# Editing a minibinder against a protostome TPR protein

The binder covers a largely helical surface of a TPR_REGION domain-containing protein from Protostomia, where aromatic and aliphatic side chains lie among charged and polar ones. All structures and outcomes here are computed, not measured.

Target sequence, possibly one domain of the protein: MAISCLQESLKLDPTSGKSYYYLGRCFSVFGRAHDAFVAYRHSIDKSESSAETWCSIGVLYQQQQQPMDALQAFVCAIQLDEKLYSAWIDLGLLYEHYFQFRDALQCYRKAAEQKPGKCHACLFFAL

Starting binder, 89 residues: RKLSKKERKRRKFKRKVQKAAIIKFDIVILALSSSDDDDDGGGGSSSSSIASLEAALKEAQKEVVAGYDDVDAEDVDPFLRKLVRFWRQ

Predicted starting complex, target first:
């Protein structure tokens, strides 16, 4: 039970921003949106800035069908670390879902610059 | 020595963008708070209301719009530029 292990870890070290981050990821996978949002909020409080956390928040917003909030979260992630591969991929997937294919392609191009040959952009281009 | 003037403005702009995103995040958490099993009992923040947070969000967005004028547009993601234009109205 990954959630139980992370909660026990937080009892031993309640200042761990990484543990809150992984807890948010687990809650998101199990569809516990409110718990995931709260866990990510704690992660932000324990970390000064985390592009990966904002990227994961963007995915959560998209799962909740709040695409404008997802866009803002992914943009926030990119502003913190413009080399973060997952942020560019996830922003591209958001644009693709809304048929903004030119914008999606620009995101995938940026992602490919970070990890050539190992991204959804490479699969997308092949199709 | 010290951070350049351009870099200080860029950092301020980034903090304003993060501030607005965090306020929206708190609104979403409050709106989703239908469970009240927490340690303090339920509804602890109901008196500040979503309307109060939405006013704070609007102010934070205005701060982002003002800060946008202090940074080079090329350094701002095209999608954020679109949001700034929308918020400016």
């Amino acid at each position: 039970m990954a959630i139980s292990c992370l909660q026990e870890s937080l009892k031993l070290d309640p200042t761990s921003g990484k543990s809150y981050y992984y807890l948010g990821r687990c809650f998101s996978v199990f569809g516990r949106a409110h718990d995931a949002f709260v866990a990510y909020r704690h992660s932000i409080d324990k970390s000064e800035s985390s592009a990966e956390t904002w990227c994961s928040i963007g995915v959560l917003y998209q799962q909740q069908q709040q695409p404008m909030d997802a866009l803002q979260a992914f943009v926030c992630a990119i502003q913190l670390d413009e080399k973060l591969y997952s942020a560019w991929i996830d922003l591209g997937l958001l644009y693709e879902h809304y048929f903004q294919f030119r914008d999606a392609l620009q995101c995938y191009r940026k992602a490919a610059e970070q990890k050539p040959g190992k991204c959804h952009a490479c699969l997308f281009f092949a199709l | 020595r010290k951070l350049s003037k351009k870099e200080r403005k860029r950092r301020k702009f980034k903090r304003k963008v993060q501030k607005a995103a965090i306020i929206k995040f708190d609104i979403v958490i409050l709106a989703l708070s239908s469970s009240d099993d927490d340690d303090d009992g339920g509804g602890g923040s109901s008196s500040s209301s979503i309307a109060s947070l939405e006013a704070a969000l609007k102010e934070a967005q205005k701060e982002v719009v003002a800060g946008y004028d202090d940074v080079d547009a090329e350094d701002v993601d095209p999608f954020l530029r679109k949001l700034v234009r929308f918020w400016r109205q």

The binder's first helix lies across the target's Phe37, Arg41, Trp54, Tyr61 and Asp69, while its third meets Gln72, Val75, Leu91 and Tyr95. Each variant is made from the running best and compared with it.

## Variant 1

A21Q/F25Q/D26L sends predicted affinity sharply down, leaving no reliable pose. On the first helix, Ala21 touched the target's Trp54, Phe25 lay against Phe37, Tyr40, Arg41, Ile44 and Ile57, and Asp26 paired with Arg41. Losing both aromatic packing and a salt bridge is plausibly costly, though the three effects cannot be separated.

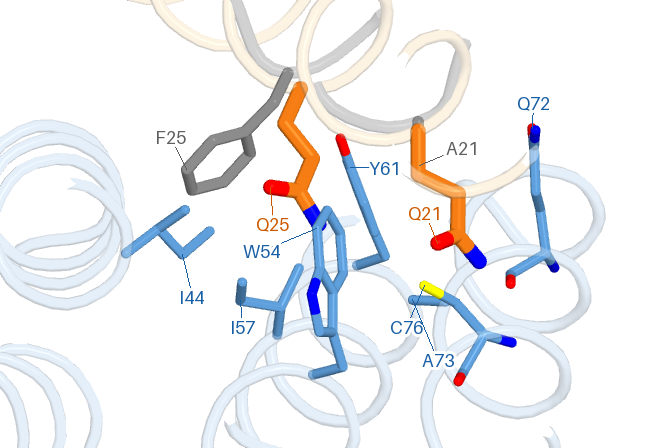
F25Q and A21Q laid onto the earlier pose near the target's Trp54, Ile57 and Tyr61, with old side chains gray, new ones orange and target residues blue. Only one of the repeated predictions is pictured each time, with dashes for its possible hydrogen bonds; only those that persist from model to model count as bonds in the text.

## Variant 2

K24E/L80V/L83M is a probable impairment. Glu24 replaces a salt bridge to the target's Asp69 with a like charge. On the binder's third helix, the shorter Val80 only grazes the target's Val75, and Met83 finds no steady partner. Repulsion and thinner packing may both contribute.

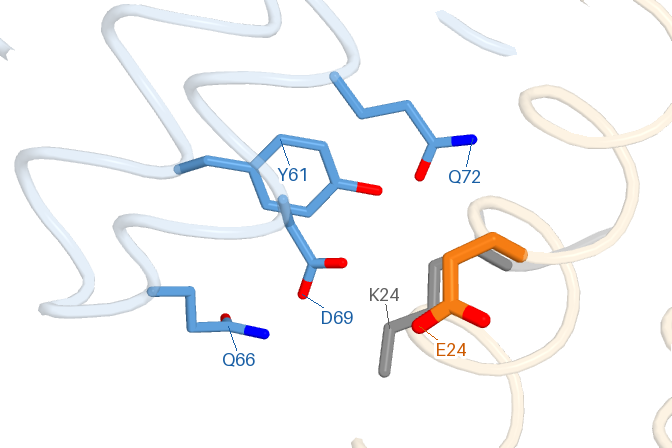
K24E beside the target's Tyr61, Asp69 and Gln72.

## Variant 3

F86L brings essentially no change in predicted affinity. Phe86, on the third helix, had no steady contact, and leucine merely brushes the target's Met68, suggesting a peripheral position.

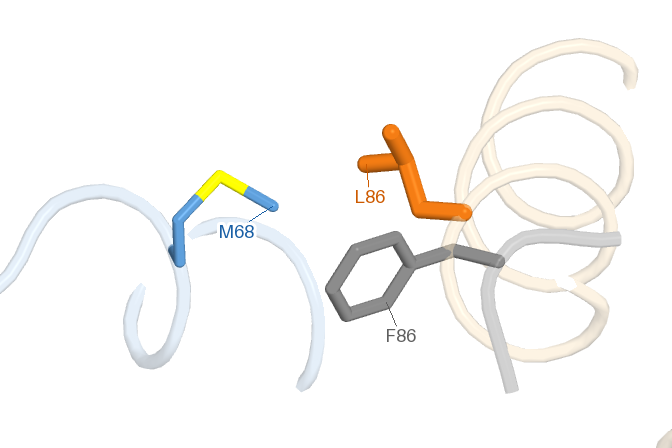
F86L with the target's Met68.

## Variant 4

With A21H, the binder is expected to bind worse. Histidine keeps alanine's contact with the target's Trp54 and adds Gln72 and Cys76, but the binder's Trp87 loses Gln72. The ring may be too bulky here, disturbing nearby packing.

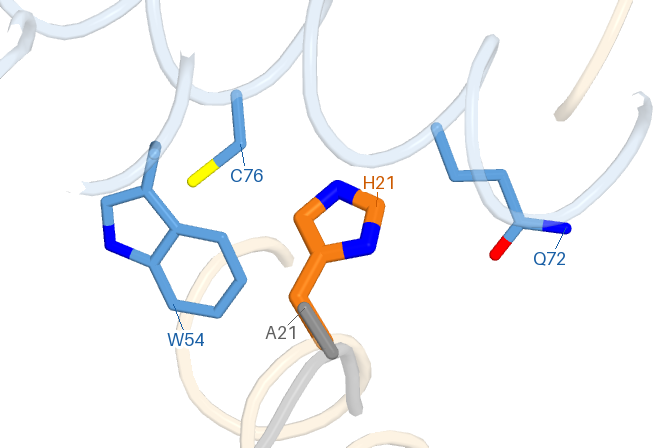
A21H with the target's Trp54, Gln72 and Cys76.

## Variant 5

K24R leaves predicted affinity about level. Arginine packs and pairs with the target's Asp69 just as lysine did, so either positive side chain seems to serve. The starting design remains the running best.

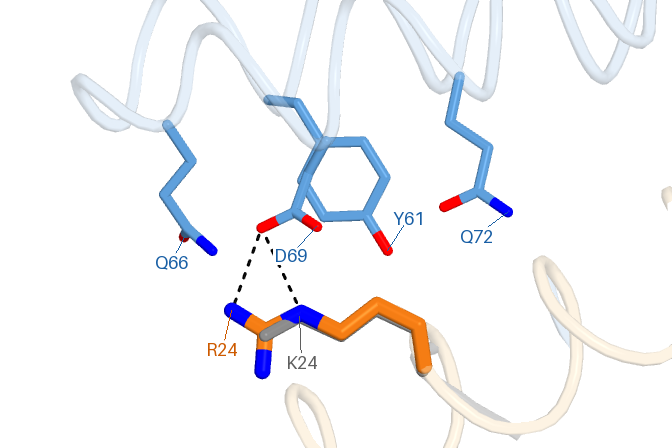
K24R near the target's Gln66, Asp69 and Gln72.

## Variant 6

V28T is a probable improvement and becomes the running best. Threonine has nearly valine's shape and keeps its packing against the target's Phe37 and Tyr61, while adding a hydrogen bond to Tyr61. That bond, gained without extra bulk, likely explains the benefit.

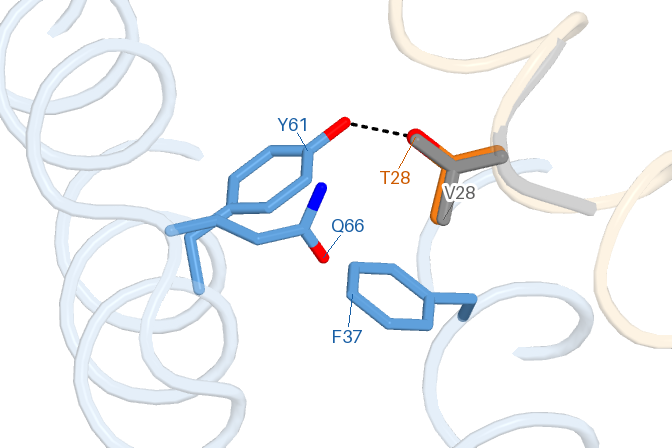
V28T with the target's Phe37, Tyr61 and Gln66.

## Variant 7

Q18W/D26E/T28D gives a large loss in predicted affinity. Trp18 rests on the target's Cys76, which glutamine only grazed, and Glu26 keeps the Arg41 salt bridge. Asp28 still bonds to Tyr61, but gives up Phe37 and brings negative charge near Asp69. The binder's Ile29 also loses His34 and Val38. Asp28 is a reasonable suspect, though not tested alone.

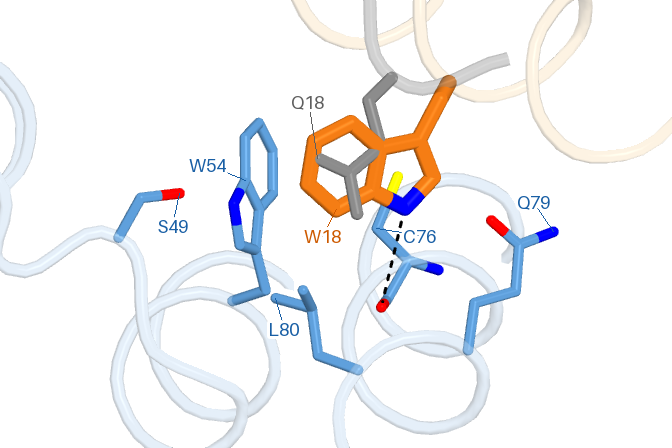
Q18W with the target's Trp54, Cys76, Gln79 and Leu80.

## Variant 8

With S49E/P78A/F86L, the binder is expected to bind better, and all three edits are carried forward. None of the new side chains holds a steady target contact: position 49, on the second helix, never did, Pro78 had skimmed the target's Gln106, and Phe86 had settled on Met68. Nearby, the binder's Asp75 gains a salt bridge to Lys110 and its Val76 meets Ile78, although its Glu74 approaches the like-charged Glu82. The benefit may be indirect, and the contacts do not settle its source.

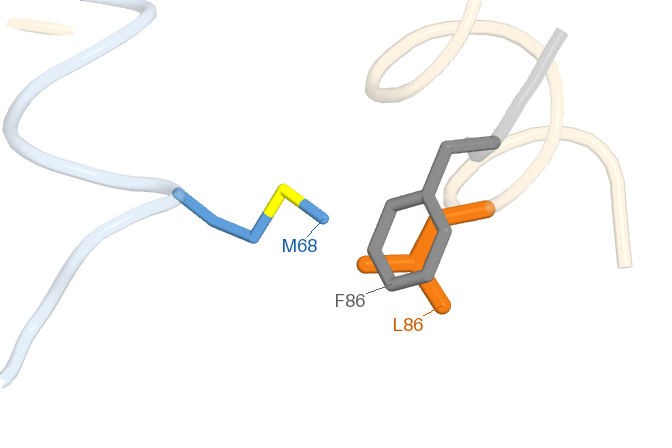
F86L beside the target's Met68.

## Variant 9

T28H/K82H/L83F drives predicted affinity far down. His28 still touches the target's Phe37 and Tyr61 but lacks threonine's hydrogen bond. His82 drops lysine's bond to Gln100, and Phe83 keeps Met68 and Leu71 but loses Gln72. The binder's Asp75 also parts from Lys110. These lost polar interactions may together account for the drop.

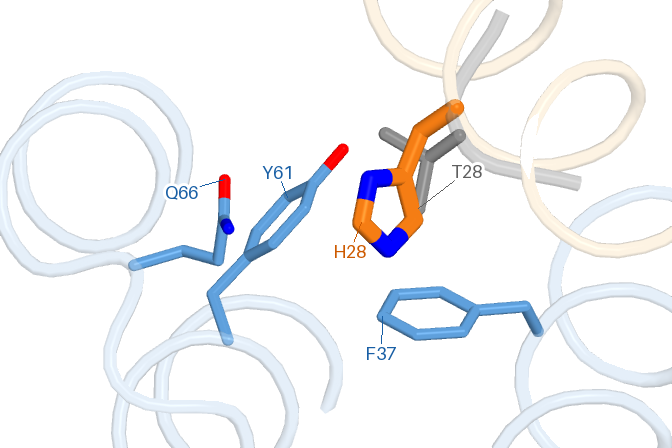
T28H with the target's Phe37, Tyr61 and Gln66.

## Variant 10

I22T is a probable impairment. Isoleucine packed against the target's Trp54, whereas the smaller, more polar threonine makes only glancing contact with Trp54 and Arg41. The binder's Lys82 and Leu83 also lose contacts. Position 22 seems to need a larger hydrophobic side chain.

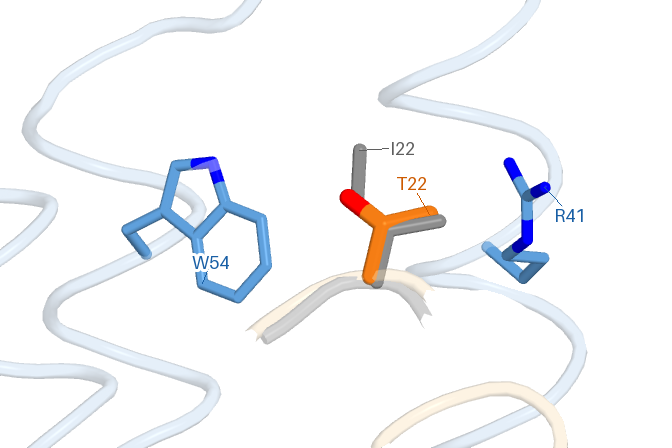
I22T with the target's Arg41 and Trp54.

## Variant 11

F13R/A20G/F25Y produces a large predicted loss of affinity and no trustworthy pose. Phe13 and Ala20 only brushed the target's Gln79 and Gln72, while Phe25 was nestled among Phe37, Tyr40, Arg41, Ile57 and Tyr61. A hydroxyl may fit poorly there, but glycine could also destabilize the first helix.

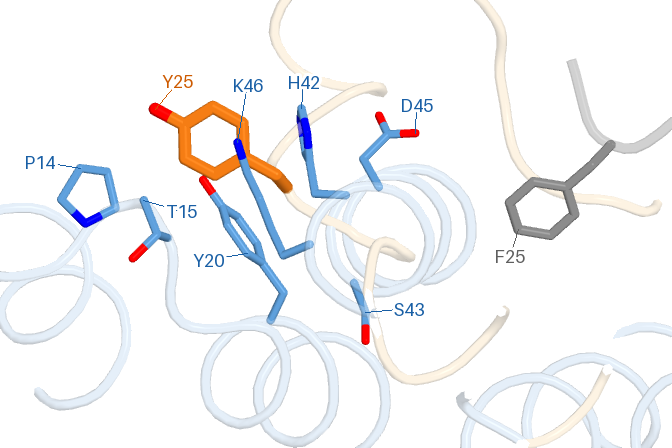
F25Y laid onto the earlier pose, with target residues including Tyr20, His42, Ser43 and Lys46.

## Variant 12

With K24E/F25L/I29P, the binder is expected to bind far worse, and it cannot be placed with confidence. The edits remove the charge partner of the target's Asp69, shrink the ring at 25 to leucine, and replace Ile29, which packed against Phe37, Val38 and Arg41 and made a backbone hydrogen bond to His34. Proline also tends to break helices, so each edit is suspect.

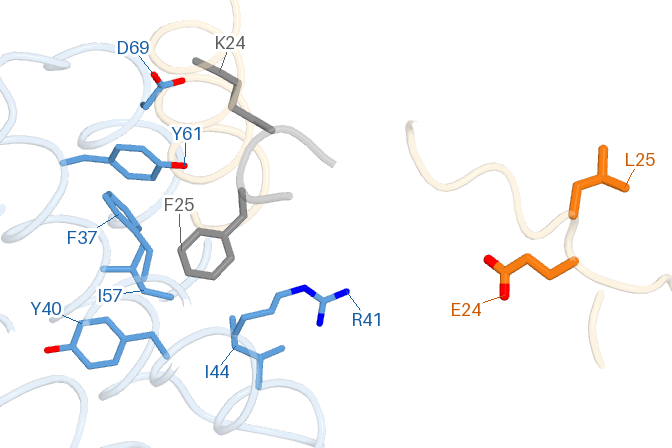
F25L and K24E laid onto the earlier pose near the target's Phe37, Ile57 and Asp69.

## Variant 13

I22L/K24N/F79S moves predicted affinity up and becomes the running best. Leu22 keeps the target's Trp54 and extends to Arg41 and Ile44. Asn24 trades the Asp69 salt bridge for a hydrogen bond. On the third helix, Ser79 gives up broad packing around Trp88, Leu91 and Tyr95 for a hydrogen bond to Tyr95. The binder's Arg10 also pairs with the target's Glu82, and its Gln18 packs against Cys76 and Leu80. Fuller packing along the first helix may help, but no single edit can take the credit.

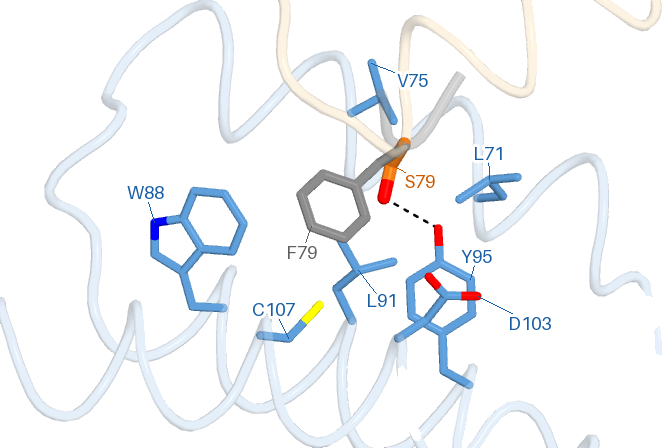
F79S with the target's Trp88, Leu91, Tyr95 and Asp103.

## Variant 14

A21Y/L22N/L83P is a probable severe impairment, with no dependable pose. Ala21 had fitted against the target's Trp54 and Cys76, Leu22 against Arg41, Ile44 and Trp54, and Leu83 against Leu71, Gln72 and Val75. Bulk at 21 and polarity at 22 echo earlier setbacks, and proline may distort the third helix.

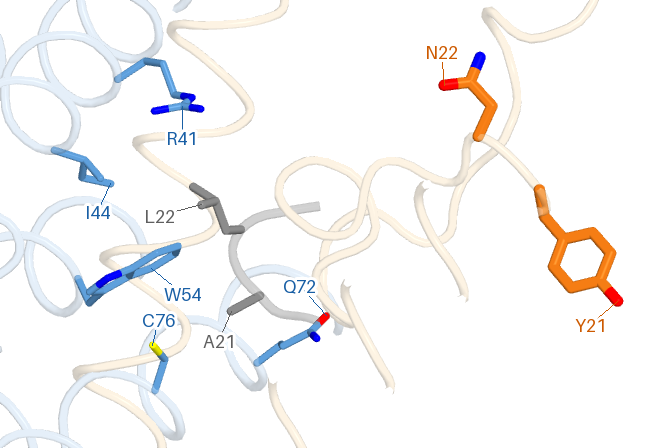
A21Y and L22N laid onto the earlier pose near the target's Arg41, Trp54 and Cys76.

## Variant 15

L22T/N24K/S79Q shows a large loss in predicted affinity. Thr22 retains only light contact with the target's Arg41 and Trp54. Lys24 restores the Asp69 salt bridge, and Gln79 keeps the Tyr95 hydrogen bond while packing against Trp88, Leu91 and Tyr95. The binder's Ala21, Asp26 and Asp77 lose packing. Threonine at 22 was unfavorable alone, so it probably contributes.

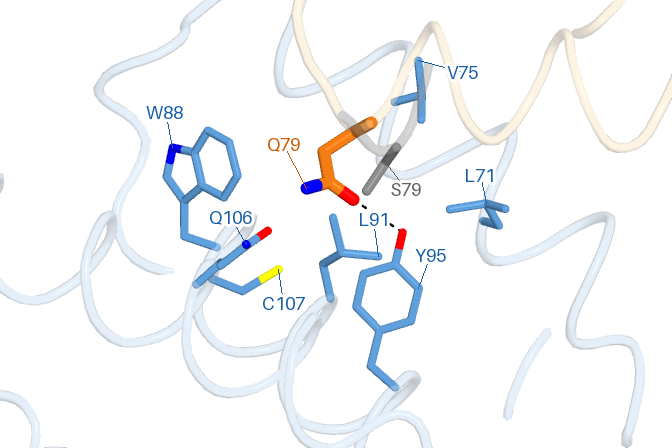
S79Q with the target's Trp88, Leu91 and Tyr95.

## Variant 16

With S79Q alone, the binder is expected to bind worse. Glutamine again keeps serine's bond to the target's Tyr95 and adds packing around Trp88 and Leu91, while the binder's Leu80 loses the target's Gln79. The contacts do not readily explain this outcome, though burying an amide among hydrophobic groups may be costly.

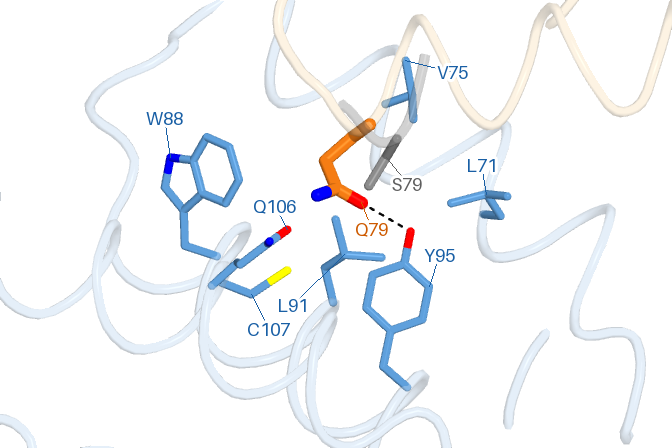
S79Q among the target's Val75, Trp88, Leu91 and Tyr95.

## The overall best

Variant 13 is the overall best, carrying I22L/K24N/V28T/S49E/P78A/F79S/F86L. It is predicted to bind far better than the start, with a confidently modelled interface.

Final sequence: RKLSKKERKRRKFKRKVQKAALINFDITILALSSSDDDDDGGGGSSSSEIASLEAALKEAQKEVVAGYDDVDAEDVDASLRKLVRLWRQ

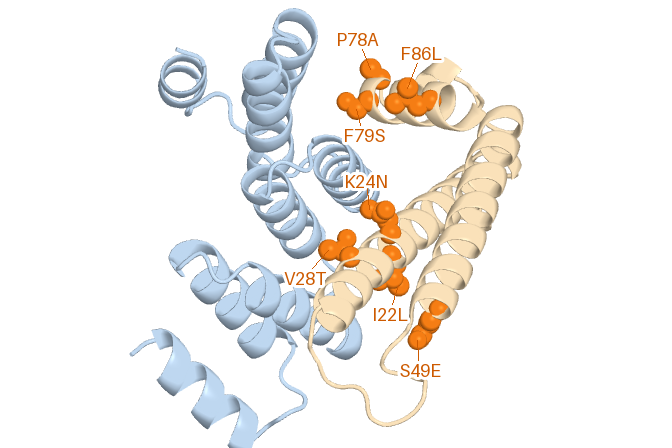
The final complex, with the target pale blue, the binder pale orange and side chains that differ from the start as orange spheres.

## What this target wants

The predictions favor a first helix centered on Phe25, set among the target's Phe37, Tyr40, Ile57 and Tyr61, with Ile29 and Leu32 continuing the packing. Every variant replacing Phe25 lost its pose, though each carried other edits. Against the target's Trp54, they favor small alanine at binder position 21 and leucine or isoleucine at 22. Threonine at 28, which both packs and bonds with Tyr61, is the clearest single gain. Asp26 complements the target's Arg41, while Asp69 accepts lysine, arginine or asparagine at 24.

On the third helix, the predictions favor keeping Leu80 and Leu83 against the target's Val75, and prefer serine to glutamine at binder position 79, facing Tyr95. They argue against bulk at 21, small polar residues at 22 and, less certainly, acids near the target's Asp69 or prolines at 29 and 83. Added contacts alone are a poor guide to predicted affinity.